Researcher: The binder covers a patch of interleukin-1 alpha from Macaca fascicularis made of several strands and their neighbouring loops.

The target sequence is: SAPFSFLSNMTYHFIRIIKHEFILNDTLNQTIIRANDQYLTAAAIHNLDEAVKFDMGAYTSSKDDTKVPVILRISKTQLYVSAQDEDQPVLLKEMPEIPKTITGSETNFLFFWETHGTKNYFISVAHPNLFIATKHDNWVCLAKGLPSITDFQILENQA

The starting design, a minibinder of 83 residues, is: SYLKELERLEERIVAIAEKAKREGRERFTPDERKVVKRAMEVVEKLLGEPLELSDEGREEILSKPDDAEDFVKFSLKIIRILQ

Here is the predicted structure of the unmutated complex.
């Protein structure tokens, strides 16, 4: 769509990892966990060791300074969250290292991190009307909003 | 405070970026680069860790008005969210 095509001309420069080893909980008291090698799911868990811990890396943007483009990596791995089309699961894709420069199709790895109080949203840069989202006991996907849950709590320092 | 210093550096960077544009320059002078370099140092102090810019990205930010302005504005945004 049109917003996506204008973003294909932007260069995003990696600044640094700004958050380490955090957990994402949705408003249904579900935690993001691994479903398998490629997918994430939201589930109620009894053991925090099951939770995916993420690192958040921040990038600059030359066109829109009101938003913070971030990459989400599974901590202690080189697996990165990548956008797909609406209602498809996000993918875990391996890259040899965090990309120092992102352009073009690599914007599937970028999400605008938005905050409102304790609520956190991750809007796909490649699909800017779609959010990282959860449903009850279901795969983490991209969605426009309700009935999918798009606001998360970030939990840090759960060493 | 380093945050107040960074806010002042943002104002200076906006001003030197506008000056470069008025003068038809695509790149900062050496003196202008020093302002941007100090902003990078202050951002590193506020974040508590070094920046992880590529050599190319670092050079673009140090030398190009739009890139420098974007860097300092995004850095302030990130720092305010984290604090």
């Amino acid at each position: 769509s049109a917003p996506f095509s204008f973003l294909s001309n932007m260069t995003y420069h990696f600044i640094r990892i700004i958050k380490h080893e955090f957990i994402l909980n949705d408003t249904l008291n579900q935690t993001i966990i691994r479903a398998n090698d490629q997918y994430l799911t939201a589930a109620a868990i009894h053991n925090l060791d099951e939770a995916v811990k993420f690192d958040m890396g921040a990038y600059t943007s030359s066109k829109d300074d009101t938003k913070v483009p971030v990459i989400l990596r599974i901590s202690k791995t080189q697996l990165y969250v990548s956008a797909q089309d609406e209602d498809q699961p996000v993918l875990l894709k391996e890259m040899p290292e965090i990309p120092k420069t992102i352009t073009g199709s690599e914007t599937n790895f970028l999400f605008f991190w938005e905050t409102h109080g304790t609520k956190n949203y991750f809007i796909s840069v490649a699909h800017p009307n779609l959010f990282i989202a959860t449903k009850h006991d279901n795969w983490v996907c991209l969605a426009k909003g309700l009935p999918s849950i798009t606001d998360f709590q970030i939990l840090e320092n759960q060493a | 405070s380093y945050l107040k210093e960074l806010e002042r550096l943002e104002e200076r960077i906006v001003a030197i970026a506008e000056k470069a544009k008025r003068e038809g320059r695509e790149r900062f002078t050496p003196d202008e680069r020093k302002v941007v370099k100090r902003a990078m140092e202050v951002v590193e102090k506020l974040l508590g860790e070094p920046l992880e810019l590529s050599d190319e990205g670092r050079e673009e930010i140090l030398s190009k008005p739009d890139d420098a302005e974007d860097f300092v504005k995004f850095s302030l945004k990130i720092i305010r969210i984290l604090q």

How do they meet?

Modeller: All structures and binding outcomes here are computed predictions, not experimental measurements. The binder's fourth helix lies along the target's S61 to V68 loop and reaches target I18, K19 and W113. The binder loop after helix 2 runs beside the target strand carrying I15 and R16.

Researcher: Is predicted binding lost with D67S/E69V?

Modeller: No, it improves, and this design becomes the baseline for further mutations. Two acidic side chains leave helix 4, but neither position holds a steady contact with the target before or after, so the contacts don't explain the gain.

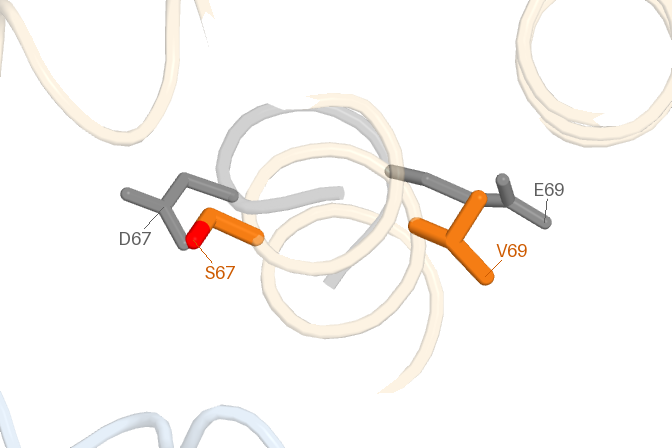
D67S/E69V is shown with old side chains in gray and new ones in orange; target residues, blue in close-ups, are too distant to appear here. These views use one predicted model apiece and draw its polar contacts as dashes; the text goes by what most predictions agree on, which may be fewer bonds.

Researcher: Does the D70A design outperform the baseline at binding?

Modeller: Yes, by a large predicted margin, and it is carried forward. On helix 4, D70 hydrogen bonds to the backbone of target K63 and D64, but also puts its negative charge near that of D64. Alanine only grazes this loop, so relief from repulsion plausibly outweighs the lost bonds. Binder S67 also gains a hydrogen bond to the backbone of target S62, while binder L53 and F71 settle against target I15.

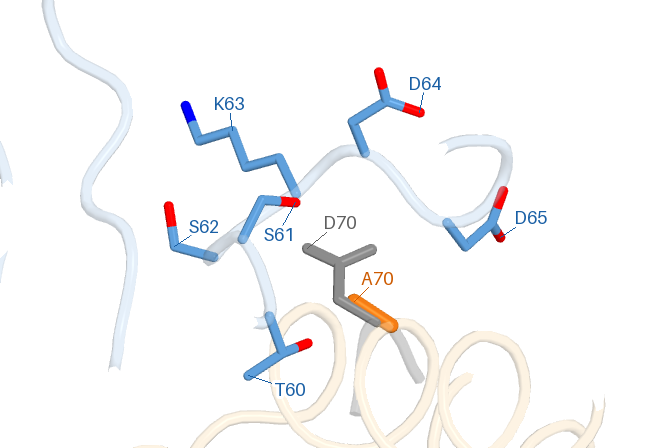
D70A is shown beside target residues T60 through D65.

Researcher: Is the E49G design worse at binding than the baseline?

Modeller: No, it is predicted to be better, and the mutation stays. In the binder loop, E49 forms a salt bridge with target R16, which glycine hardly reaches. The contacts don't account for the improvement, though glycine's flexibility may let the loop sit more comfortably.

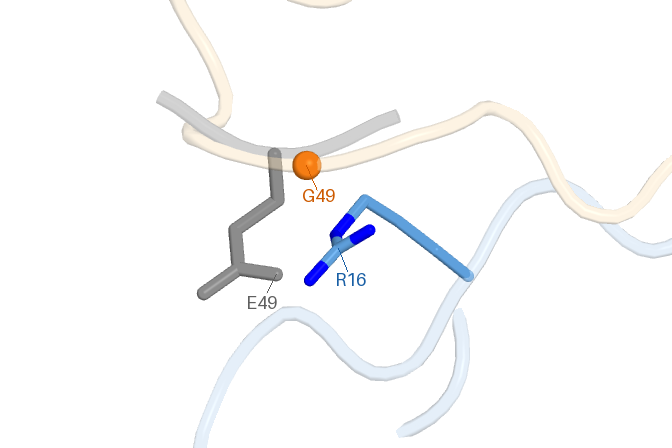
E49G is shown beside target R16.

Researcher: With L47Y/L51F/L82Y, is binding tightened or loosened?

Modeller: Greatly loosened, by the look of the prediction, so the baseline stands. On helix 2, Y47 keeps leucine's contact with target R16 and adds a backbone hydrogen bond. In the loop, F51 presses on target I15, which leucine only brushes. On helix 4, Y82 goes beyond leucine's contact with target K19, hydrogen bonding to it and to the I18 backbone. However, binder P50 loses its backbone bond to target R16. The larger rings may shift the fit, but no single mutation can be blamed.

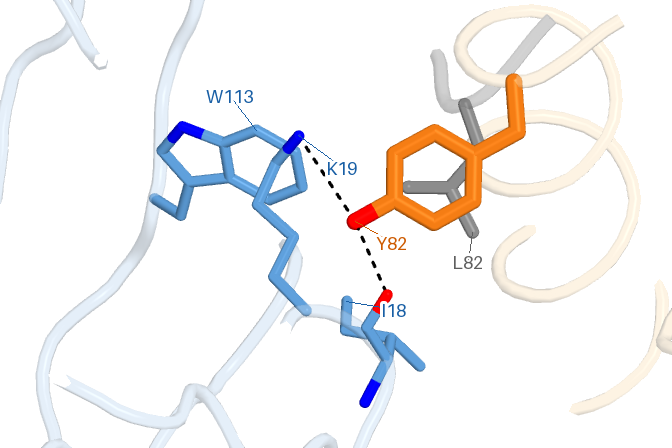
L82Y is shown with target I18, K19 and W113.

Researcher: Tell me plainly whether L47Q helps or harms binding.

Modeller: It harms predicted binding severely, so L47 stays. Glutamine still lies against target R16 and even hydrogen bonds to it, but binder P50 again loses its backbone bond there. Both polar replacements at 47 coincide with that loss, suggesting that leucine against arginine's hydrocarbon stem helps position it for the binder loop.

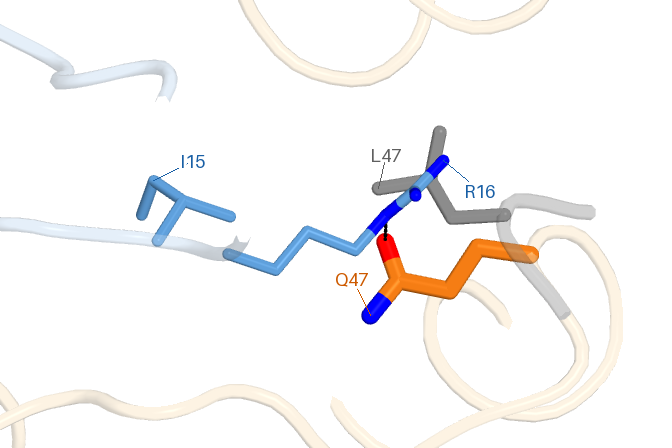
L47Q is shown with target I15 and R16.

Researcher: Is binding lost with F74W?

Modeller: No, it's predicted to be preserved, and the baseline keeps F74. From helix 4, phenylalanine rests against target I15, Y59, T60, V68 and P69. Tryptophan gives up I15 but hydrogen bonds to the backbone of target K67, while binder S67 loses its bond to target S62. These changes may roughly cancel.

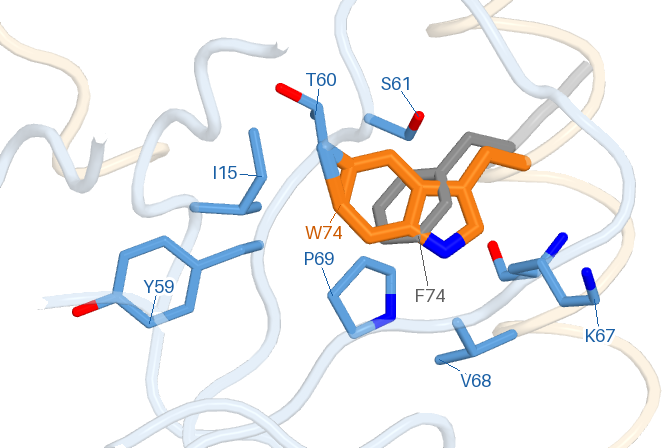
F74W is shown among target I15, Y59, T60, K67, V68 and P69.

Researcher: Does the L53Y design outperform the baseline?

Modeller: No, it underperforms in predicted binding and is set aside. Either residue in this binder loop contacts target I15, and tyrosine adds a backbone-to-backbone bond with target F14. Meanwhile, helix 4 loses contacts with target S62 and K63. F74W loses those without penalty, so they don't fully explain the decline.

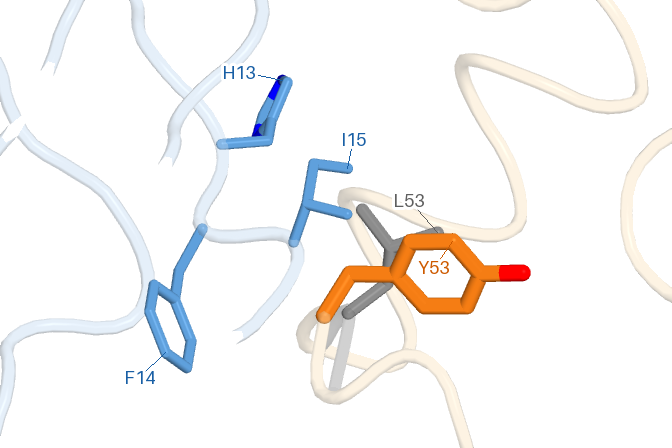
L53Y is shown with target H13, F14 and I15.

Researcher: Is the P50F design a worse binder than the baseline?

Modeller: Yes, it is predicted to be worse, so proline stays. This loop position keeps its backbone bond to target R16, but binder L53 and F71 come away from target I15, and binder F74 from target Y59. The bulky ring gains no contact of its own and may disturb packing elsewhere.

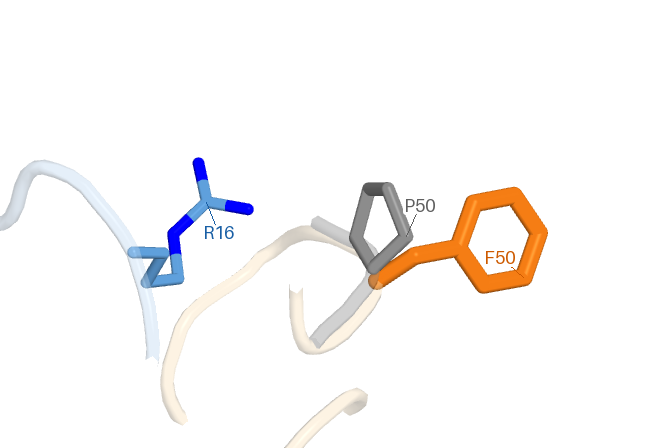
P50F is shown beside target R16.

Researcher: With M40L/P50K, does binding tighten or loosen?

Modeller: Seemingly neither, as modelled, and the baseline is unchanged. Position 40 on helix 2 has no lasting target contact with either residue, and K50 keeps proline's backbone bond to target R16. Proline itself therefore seems dispensable, at least in this pair, which spares the packing on target I15.

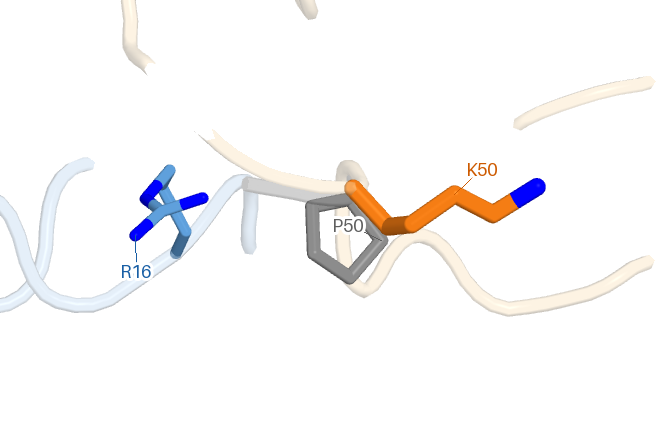
P50K is shown beside target R16.

Researcher: Plainly, does K45M/A70S/F74R help or harm binding?

Modeller: It helps predicted binding greatly and becomes the baseline. R74 retains phenylalanine's contacts with target T60, V68 and P69, drops I15 and Y59, and hydrogen bonds to T60 and the K67 backbone. A long stem with a polar tip may suit this partly polar site. Binder position 70 moves from target K63 and D64 to S62, while position 45 on helix 2 has no steady contact either way. The credit belongs to the three together.

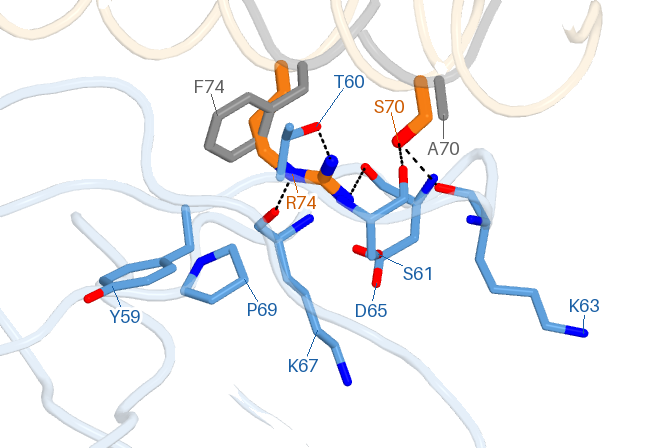
F74R and A70S are shown with target T60, K63, D65, K67 and P69.

Researcher: Is binding lost with L51V/E60S/R74Y?

Modeller: Yes, predicted binding declines sharply, and none is kept. V51 sits more fully against target I15 than leucine does, but shortening E60 on helix 3 removes its hydrogen bond to target H13. Y74 trades arginine's bond to target T60 for bonds to D65 and T66. Binder G49 also loses a backbone bond to target R16. Any of these losses could contribute.

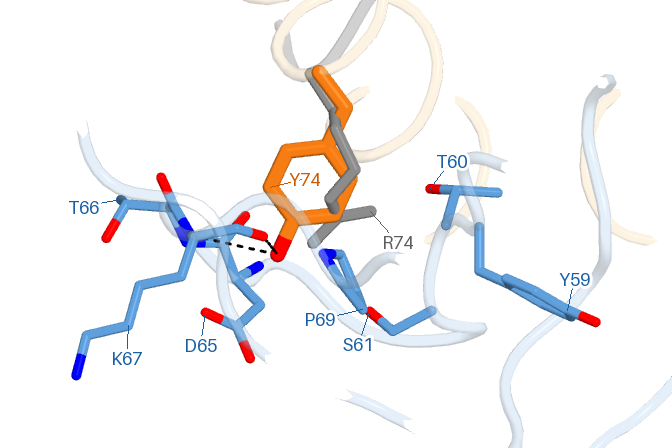
R74Y is shown with target T60, D65, T66, K67 and P69.

Researcher: Does P30E/G49L/S70A outperform the baseline at binding?

Modeller: No, they are predicted to perform alike, so the baseline holds. Position 30 on helix 2 stays without a steady contact. L49 leans on target R16 in place of glycine's backbone bond, and A70 only skims the target loop where serine rests on S62. In this combination, neither G49 nor S70 appears essential to the binder.

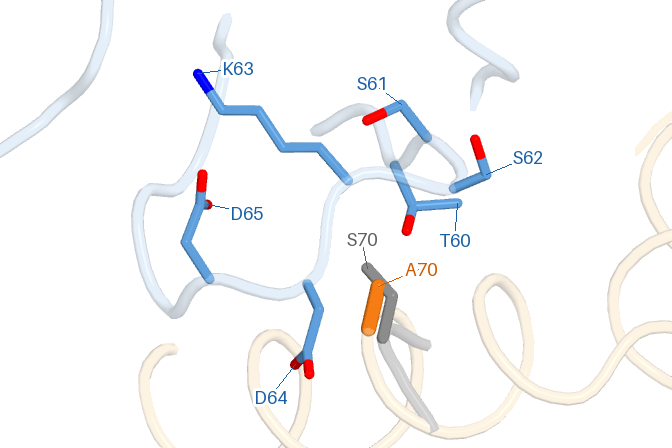
S70A is shown beside target residues T60 through D65.

Researcher: Is S70N/F71V/K77I worse at binding than the baseline?

Modeller: Yes, far worse in the prediction, and it is dropped. All three lie on helix 4. N70 adds bonds to the backbone of target S61 and S62, and V71 touches target T60 as phenylalanine does. I77 stays against target T66 and V68 but forfeits lysine's bond to the T66 backbone and its salt bridge with target E114. That loss is a plausible cause, though it isn't isolated.

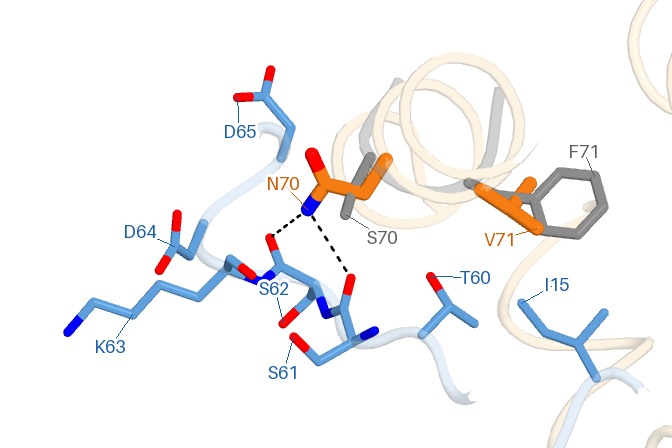
S70N/F71V is shown with target I15 and T60 through D65.

Researcher: With R74E, is binding tightened or loosened?

Modeller: Seemingly neither, going by the prediction, so R74 remains. Glutamate keeps the hydrogen bond to target T60, although it loses the one to K67 and brings a like charge near target D65. Since reversing the charge is tolerated, bonding to T60 may matter more than being positive.

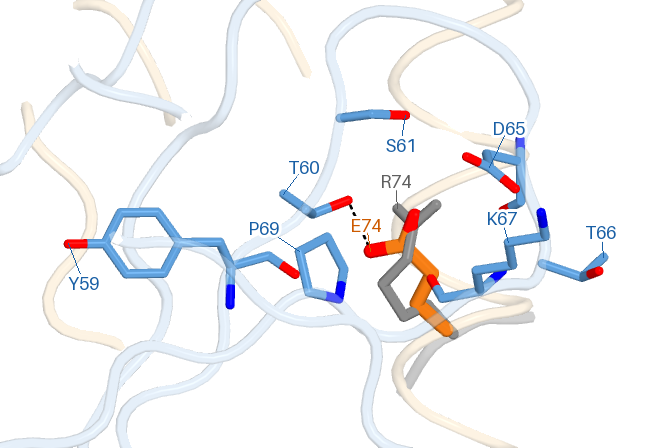
R74E is shown with target T60, D65, T66 and K67.

Researcher: Which design comes out best overall?

Modeller: The one carrying K45M/E49G/D67S/E69V/D70S/F74R, which is predicted to bind far better than the start, with a confidently modelled interface.

Its sequence is: SYLKELERLEERIVAIAEKAKREGRERFTPDERKVVKRAMEVVEMLLGGPLELSDEGREEILSKPDSAVSFVKRSLKIIRILQ

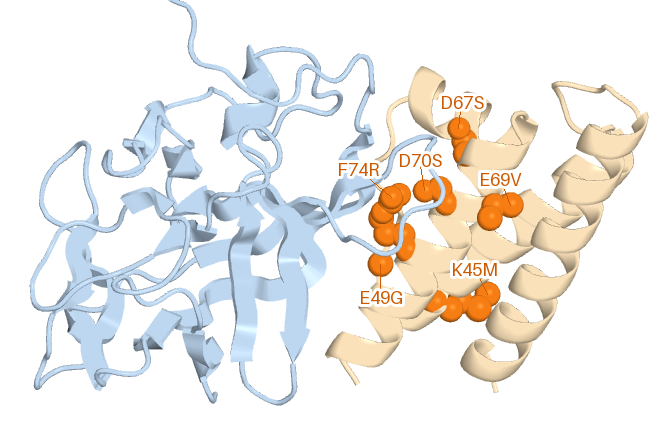
The final complex is shown with the target in pale blue, the binder in pale orange and side chains that differ from the start as orange spheres.

Researcher: What does this target want from a binder?

Modeller: Along the target strand, the predictions favor leucine at binder 47 against R16, followed by a loop whose backbone bonds to R16 through positions 49 and 50 and to I15 through E52. Glycine is preferred to glutamate at 49. Nearby, binder E60 bonds to target H13.

On helix 4, they favor a small, uncharged residue at 70. The best designs have arginine or glutamate at 74 bonding to target T60, and lysine at 77 near target E114. Hydrophobic binder residues I78, I81 and L82 cover target I18, W113 and K19.

The predictions argue against aspartate at binder 70, glutamine at 47, phenylalanine at 50 and tyrosine at 53, and more tentatively against giving up E60 or K77. They also discourage judging a mutation by its added hydrogen bonds, since several designs gain them and are still expected to bind less well.